The target is a YozE SAM-like domain-containing protein from Vagococcus, possibly just one domain of it, and the binder is an antibody Fv.

Target sequence: MRNKSFHQFVQTKRNPKATDALATLAEEICQDSQFPRFSTEYNEISRYLEDSVNYVQSMDHFDVLWQQYEENT

Starting design: VH: QVQLVQSGAEVKKPGSSVKVSCKASGGSFRRDLISWVRQAPGQGLEWMGGIFLVLDTTNYAQKFQGRVTITADESTSTAYMELSSLRSEDTAVYYCARDNLEPGKRFVIIVWGQGTMVTVSS VL: QSVLTQPPSVSGAPGQRVTISCTGGNSNIGAGNSIHWYQQLPGAAPKLLIYGNNKRPSGVPDRFSGSQSGTSASLAITGLQADDEADYYCQSYDIILVKWFFGGGTQLTVL

The two are predicted to dock like this:
């Protein structure tokens, strides 16, 4: 069991002044009040991002953020 | 099965350049993070730089900044490393190595090419 | 100078346990970045041995294990065999920056 949810991890990487695609996605996730805040499960979050939001430019960017989460947990 | 196949050994004169190729097979090349690592005789592994097309990012170790160029050709699934202004100290085996961005997974397997010997002598 | 520091050499007798340390800092291991370990047999390309601090890829025997604490990581080899005589490297990377960091390497001698 991981110590930190994906949403909590993304908050530690927040950089609201950066404009690159990863920083933009991270900011949108942090501002999304409906995000599954406690989830540690790739499939749950992936499905949410694909089905429930309109701010994801590319799921490849999410997969990179997820990979970084895997490396730090 | 992912494999990396590198171009053959080269003998070069000081002051010239060398360009080593690294062809990836198996998998999605665009999602590969390709790094170049060299090893001089009897020495440790030395990271030179890498390229990751998903992020449109190429980065170089400070030691090689200005002498190394790393590129990729997505249509042939081939990465290249070019090192210029060669010196005898650049004599080494040059490796390419890859990680692949797999959805929901950690990079779990790093695949290494077979290595390319580059000898710089006058 | 390597960002990750390893002892230049270690030795052990067959059947014994050896450990190889990898010391980083607050910006890498201390920030939660994973350490990966590679074995390089004489004349061969490096081969992944341990990933994510403590995970073994298929085909790596369980006598190889990894651990991490604070700003350091450790590779342990038990039941030492002559075929374990090799160079061992720790590595971390930053996928966002496309940047790899290798330790200086540790030569393991089996006596």

Every structure and binding outcome here is computed; none was measured. Numbering runs sequentially along each chain.

The starting design sits mainly on the target's acidic, helical stretch from Asp60 to Glu71. Heavy-chain Arg31 forms salt bridges with target Asp60 and Asp63, and heavy-chain Arg106 with Glu70 and Glu71. Heavy-chain Phe52, Leu55 and Leu101 gather around target Val64. Light-chain Ser34 and Tyr93 hydrogen-bond to target Glu71, while light-chain Ile96 rests on target Leu22 and Gln68. Each design is compared with its parent sequence, the best so far.

Is a gain, a loss or no change predicted from heavy-chain V108G?

Result: A loss. The valine in CDR-H3 has no steady target contact, yet glycine leaves no reliable pose. Contacts do not explain this, though valine may support the loop's shape.

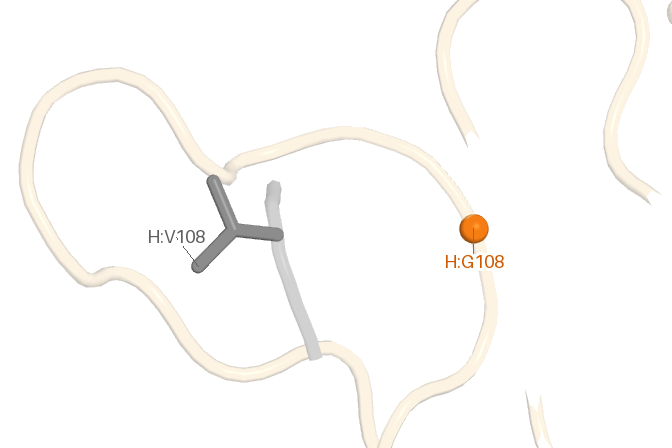
Heavy-chain V108G is overlaid on the parent's pose, old side chain gray and new orange, with no target residue (blue in other close-ups) near enough to draw. Dashes in these pictures mark polar contacts in a single prediction; a bond that most other predictions lack is treated as absent in the text.

Does light-chain I96R hurt predicted binding?

Result: Yes, it suffers. Isoleucine in CDR-L3 lies against target Leu22 and Gln68, whereas the arginine design cannot be placed confidently. A long, charged side chain probably suits this partly greasy patch poorly.

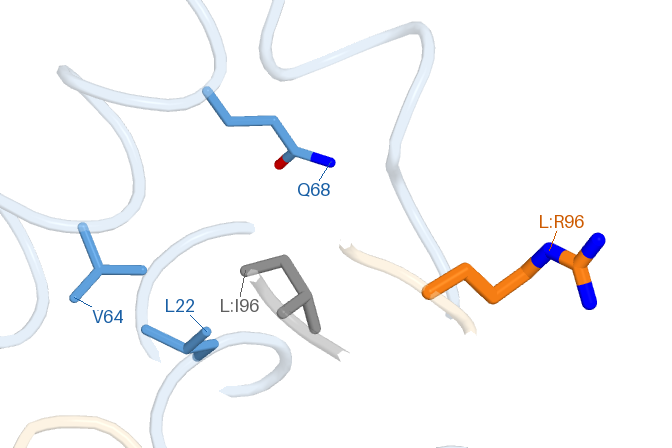
Light-chain I96R is overlaid on the parent's pose near target Leu22, Val64 and Gln68.

Should heavy-chain G104V be considered a predicted downgrade?

Result: No, essentially a lateral move. Glycine only grazes the target, while valine packs against target Tyr42. New hydrogen bonds appear elsewhere, but heavy-chain Asp99 also nears target Glu71, and that repulsion may offset them. The parent sequence stays.

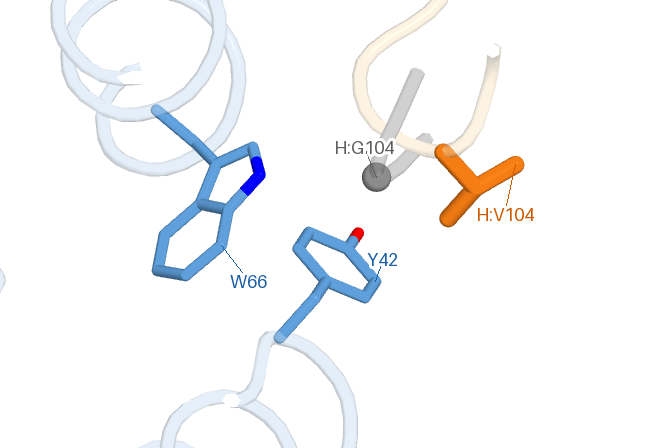
Heavy-chain G104V is shown with target Tyr42 and Trp66.

Is heavy-chain N100Q+P103G with light-chain Y93E likely to strengthen binding?

Result: Yes, the predicted gain is large, and this becomes the parent sequence. Heavy-chain Asn100 had no steady contact; now Gln100 and Glu102 both make backbone hydrogen bonds to target Gln67. Heavy-chain residue 103 still only brushes target Tyr42 and Asp63. Light-chain Glu93 trades tyrosine's hydrogen bond to target Glu71 for a like-charge approach, which looks unfavorable. A better-seated CDR-H3 may outweigh that, but no single change can take the credit.

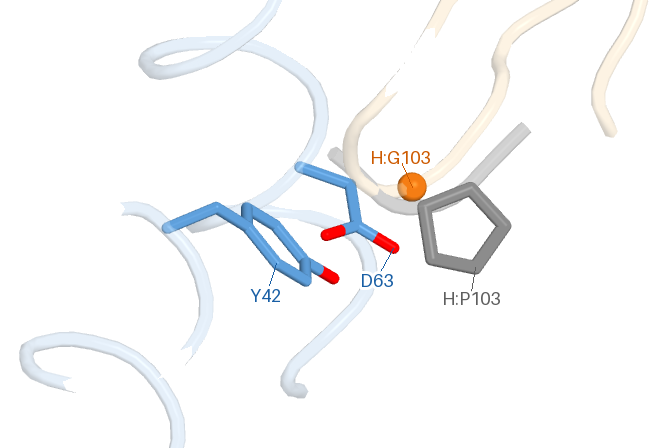
Heavy-chain P103G is shown with target Tyr42 and Asp63.

Heavy-chain L101Y would impair recognition of the target. True?

Result: True, severely so in the prediction. Leucine nestles against target Asp63, Val64 and Gln67; with tyrosine, no dependable pose emerges. The ring may be too bulky for a site that fits leucine.

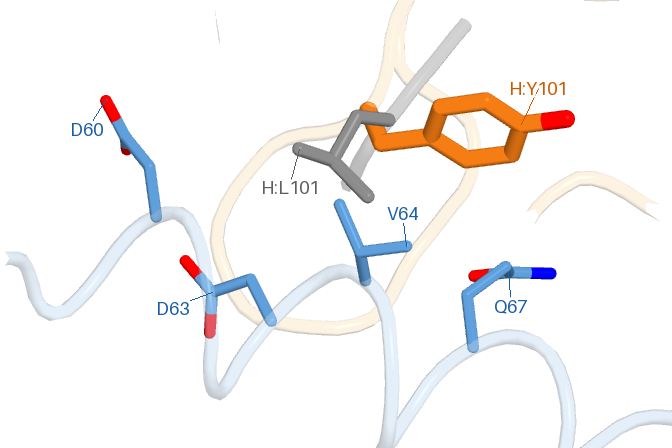
Heavy-chain L101Y is shown with target Asp60, Asp63, Val64 and Gln67.

What happens to predicted binding with heavy-chain R106K?

Result: It is roughly unchanged, so the parent sequence stays. Arginine packs against target Gln67 and Glu70 and pairs with Glu71, while lysine merely skims Glu70. That salt bridge appears dispensable.

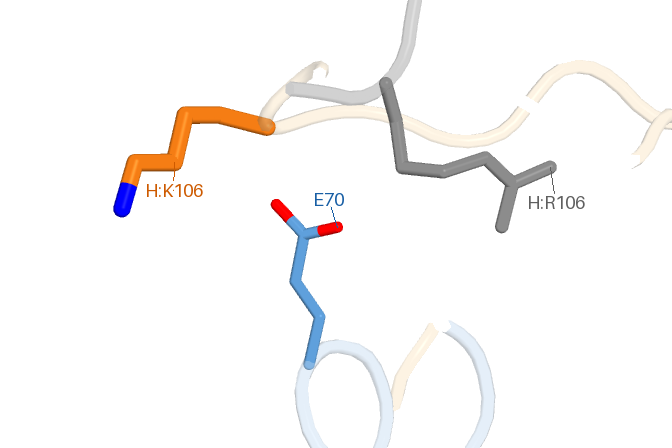
Heavy-chain R106K is shown with target Glu70, the parent overlaid on the new pose.

Is a gain, a loss or no change predicted from heavy-chain G103K+R106P with light-chain G52D?

Result: A large loss. Heavy-chain Lys103 reaches target Tyr42, but Pro106 gives up arginine's contacts and only grazes Gln67. Light-chain Asp52 puts negative charge beside target Glu71, and heavy-chain Gln100 loses its backbone bond to target Gln67. Repulsion and a stiffened loop could both contribute.

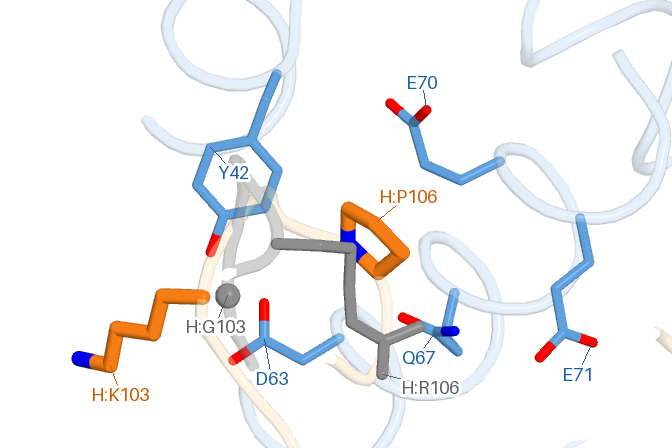
Heavy-chain R106P+G103K is shown with target Tyr42, Asp63, Gln67, Glu70 and Glu71.

Does heavy-chain L101S hurt predicted binding?

Result: Yes, badly. Leucine's packing on target Asp63, Val64 and Gln67 gives way to an uncertain pose. Small, polar serine presumably cannot cover that surface, so excess bulk is not the only hazard here.

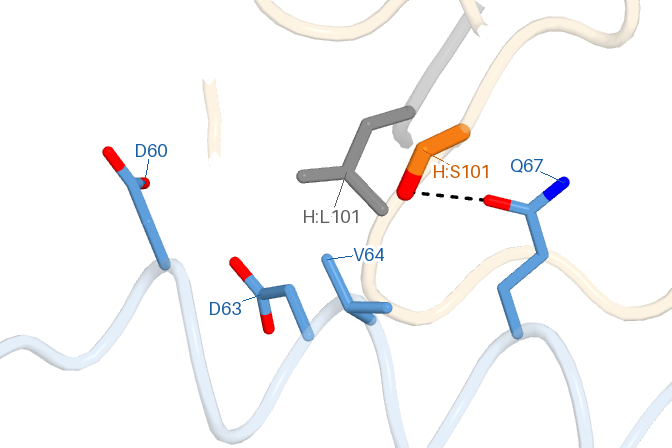
Heavy-chain L101S is shown with target Asp60, Asp63, Val64 and Gln67.

Should heavy-chain R106G be considered a predicted downgrade?

Result: No, an upgrade, and it is carried forward. Arginine's packing and salt bridge vanish, leaving slight contact with target Glu70. However, light-chain Ser34 gains hydrogen bonds to target Asn72, and light-chain His36 gains one to Glu71. Removing arginine may let the light chain settle against the end of the helix.

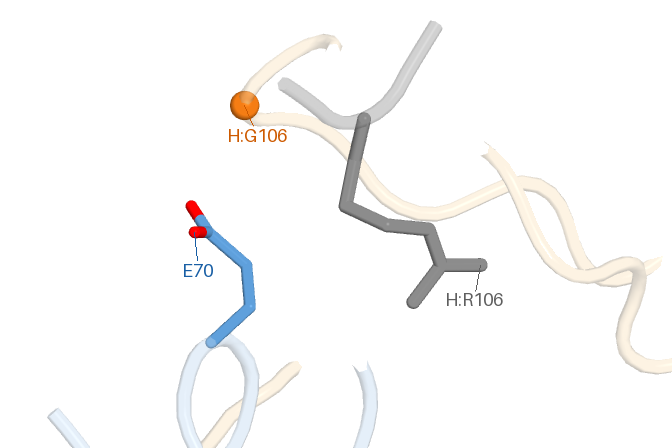
Heavy-chain R106G is shown with target Glu70, the parent overlaid on the new pose.

Is heavy-chain L101I+G103P+G106R likely to strengthen binding?

Result: No, it probably weakens it greatly. Heavy-chain Ile101 keeps leucine's partners, but Pro103 loses glycine's backbone hydrogen bond to target Tyr42, and Arg106 finds no steady contact. The backbone bonds from heavy-chain Gln100 and Glu102 to target Gln67 also disappear, suggesting a shifted loop, though the changes cannot be separated.

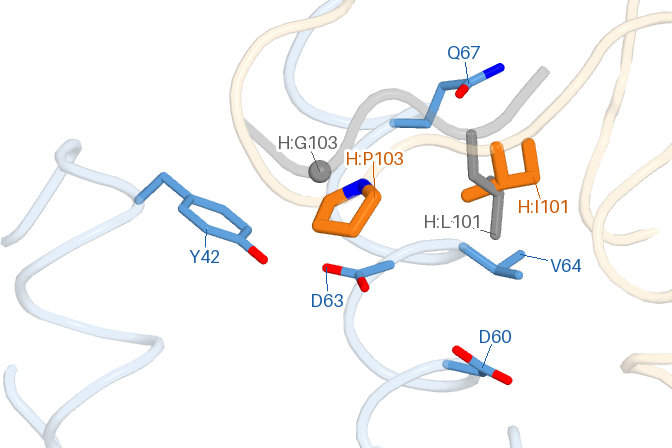
Heavy-chain L101I+G103P is shown with target Tyr42, Asp60, Asp63, Val64 and Gln67.

Heavy-chain L101Y+G103P with light-chain E93S would impair recognition. True?

Result: True, predicted recognition falls sharply. Serine removes a negative charge near target Glu71, but the changes also replace the leucine on target Val64 and the glycine bonded to Tyr42, and no trustworthy pose remains. L101Y was damaging alone and may suffice to explain this.

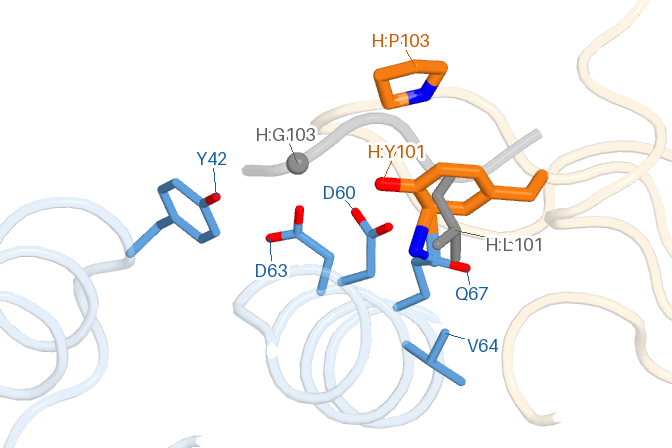
Heavy-chain L101Y+G103P is shown with target Tyr42, Asp60, Asp63, Val64 and Gln67.

What happens to predicted binding with heavy-chain D99L+E102Q+G106K?

Result: It improves, giving a new parent sequence. Heavy-chain Leu99 sheds aspartate's hydrogen bond to target Gln67, but also its repulsion with Glu71. Heavy-chain Gln102 keeps the backbone bond to Gln67, and Lys106 packs on target Glu70, which glycine only skimmed. Heavy-chain Gln100 and light-chain Lys55 each lose a hydrogen bond. Together, the changes make the loop less negative, which plausibly suits this acidic helix.

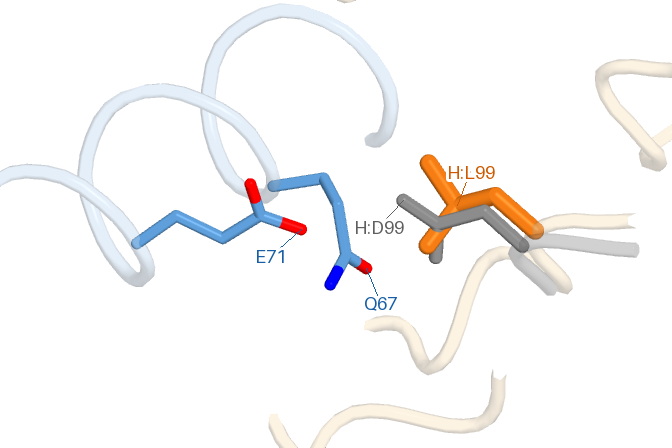
Heavy-chain D99L is shown with target Gln67 and Glu71.

Is a gain, a loss or no change predicted from light-chain I96Y?

Result: A loss. Isoleucine now packs against target Lys13, Leu22, Leu65 and Gln68, with a backbone hydrogen bond to Gln68. Tyrosine retains only Leu22, and light-chain Ile95 and heavy-chain Val54 lose backbone bonds to the target. The ring seems too large to tuck in.

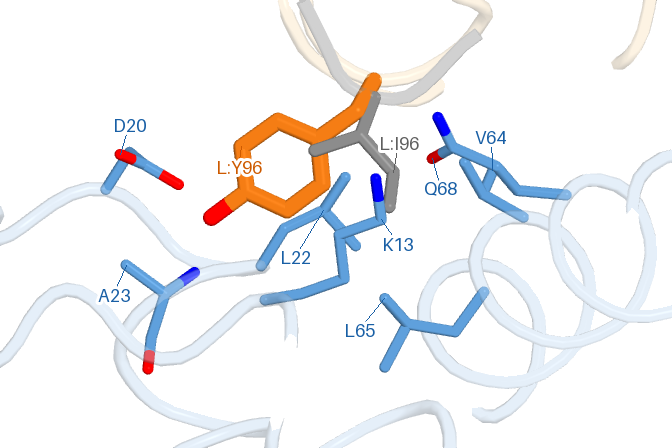
Light-chain I96Y is shown with target Lys13, Asp20, Leu22, Ala23, Val64, Leu65 and Gln68.

Does heavy-chain V108T with light-chain D94Y+I96Y hurt predicted binding?

Result: Yes, greatly. In the parent sequence, heavy-chain Val108 packs on target Glu71, light-chain Asp94 grazes target Gln68, and light-chain Ile96 fills its patch. The new design has no credible pose. I96Y hurts alone, and the other changes may add to the damage.

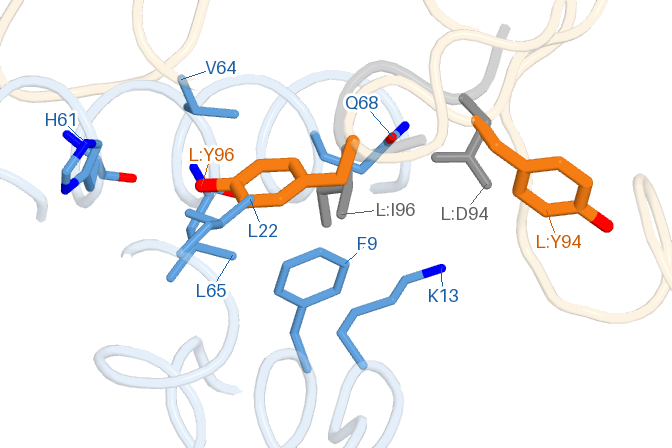
Light-chain I96Y+D94Y is overlaid on the parent's pose near target Phe9, Lys13, Leu22, His61, Val64, Leu65 and Gln68.

Should heavy-chain L101A be considered a predicted downgrade?

Result: Yes, a steep one. Alanine loses leucine's packing on target Asp63 and Val64 and hardly reaches Gln67, while heavy-chain Val54 loses its backbone bond to target His61. Being nonpolar is apparently not enough without leucine's reach.

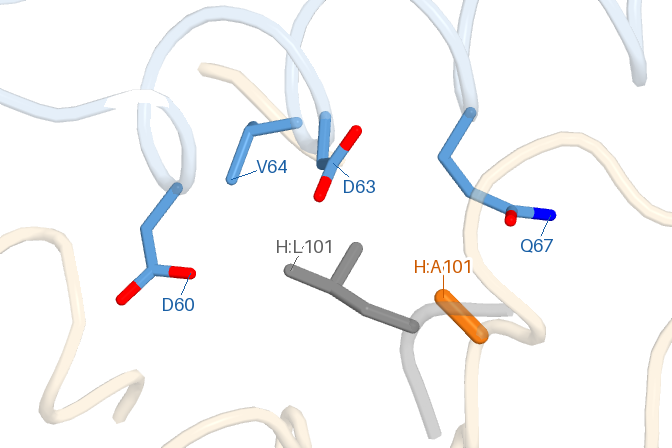
Heavy-chain L101A is shown with target Asp60, Asp63, Val64 and Gln67.

Is heavy-chain R31S+L101F with light-chain D94V likely to strengthen binding?

Result: No, a large drop is predicted, with no settled pose. Serine cannot make arginine's salt bridges to target Asp60 and Asp63, phenylalanine puts a ring in leucine's site, and valine replaces an aspartate that only brushed target Gln68. The first two are likelier causes, but neither is isolated.

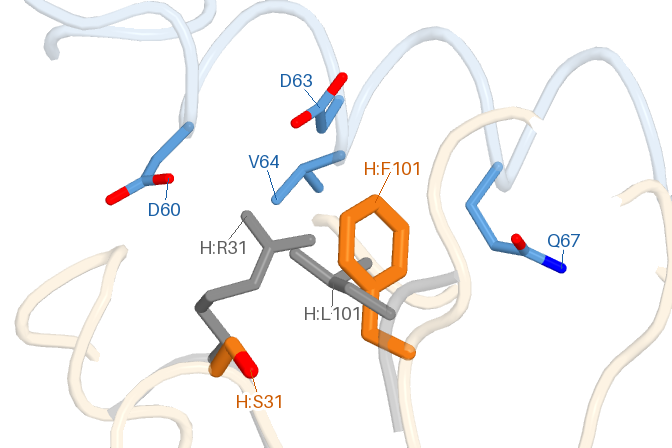
Heavy-chain L101F+R31S is shown with target Asp60, Asp63, Val64 and Gln67.

The best design overall carries heavy-chain D99L+N100Q+E102Q+P103G+R106K and light-chain Y93E. It is predicted to bind far better than the start, with a confidently modelled interface.

Final design: VH: QVQLVQSGAEVKKPGSSVKVSCKASGGSFRRDLISWVRQAPGQGLEWMGGIFLVLDTTNYAQKFQGRVTITADESTSTAYMELSSLRSEDTAVYYCARLQLQGGKKFVIIVWGQGTMVTVSS VL: QSVLTQPPSVSGAPGQRVTISCTGGNSNIGAGNSIHWYQQLPGAAPKLLIYGNNKRPSGVPDRFSGSQSGTSASLAITGLQADDEADYYCQSEDIILVKWFFGGGTQLTVL

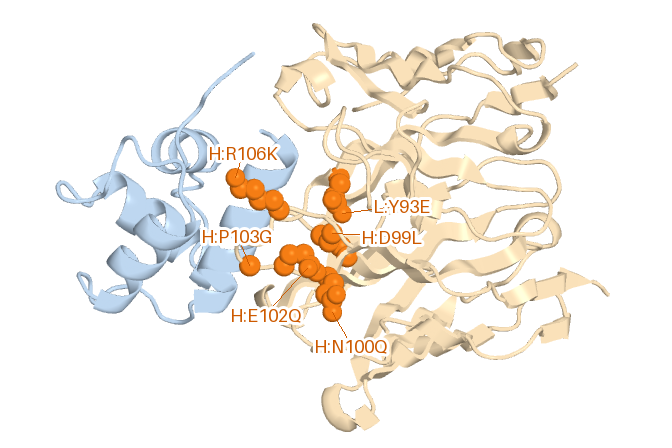
The final complex shows the target in pale blue, the binder in pale orange and side chains that differ from the start as orange spheres.

The predictions favor snug aliphatic side chains at two anchors: leucine at heavy-chain 101, against target Asp63, Val64 and Gln67, and isoleucine at light-chain 96, against target Lys13, Leu22, Leu65 and Gln68. They also favor keeping valine at heavy-chain 108. Heavy-chain Arg31 supplies positive charge to target Asp60 and Asp63, though it was never changed alone. Backbone hydrogen bonds to target Gln67 and Gln68, and polar contacts from light-chain Ser34 and His36 around target Glu71 and Asn72, complete the modelled grip.

With less certainty, the predictions favor glycine at heavy-chain 103 and a less acidic CDR-H3; heavy-chain 106 accepts glycine or lysine and needs no salt bridge. Avoid rings at either anchor, small residues at heavy-chain 101 and arginine at light-chain 96. Treat added negative charge near target Glu71 cautiously, although the best design tolerates it at light-chain Glu93.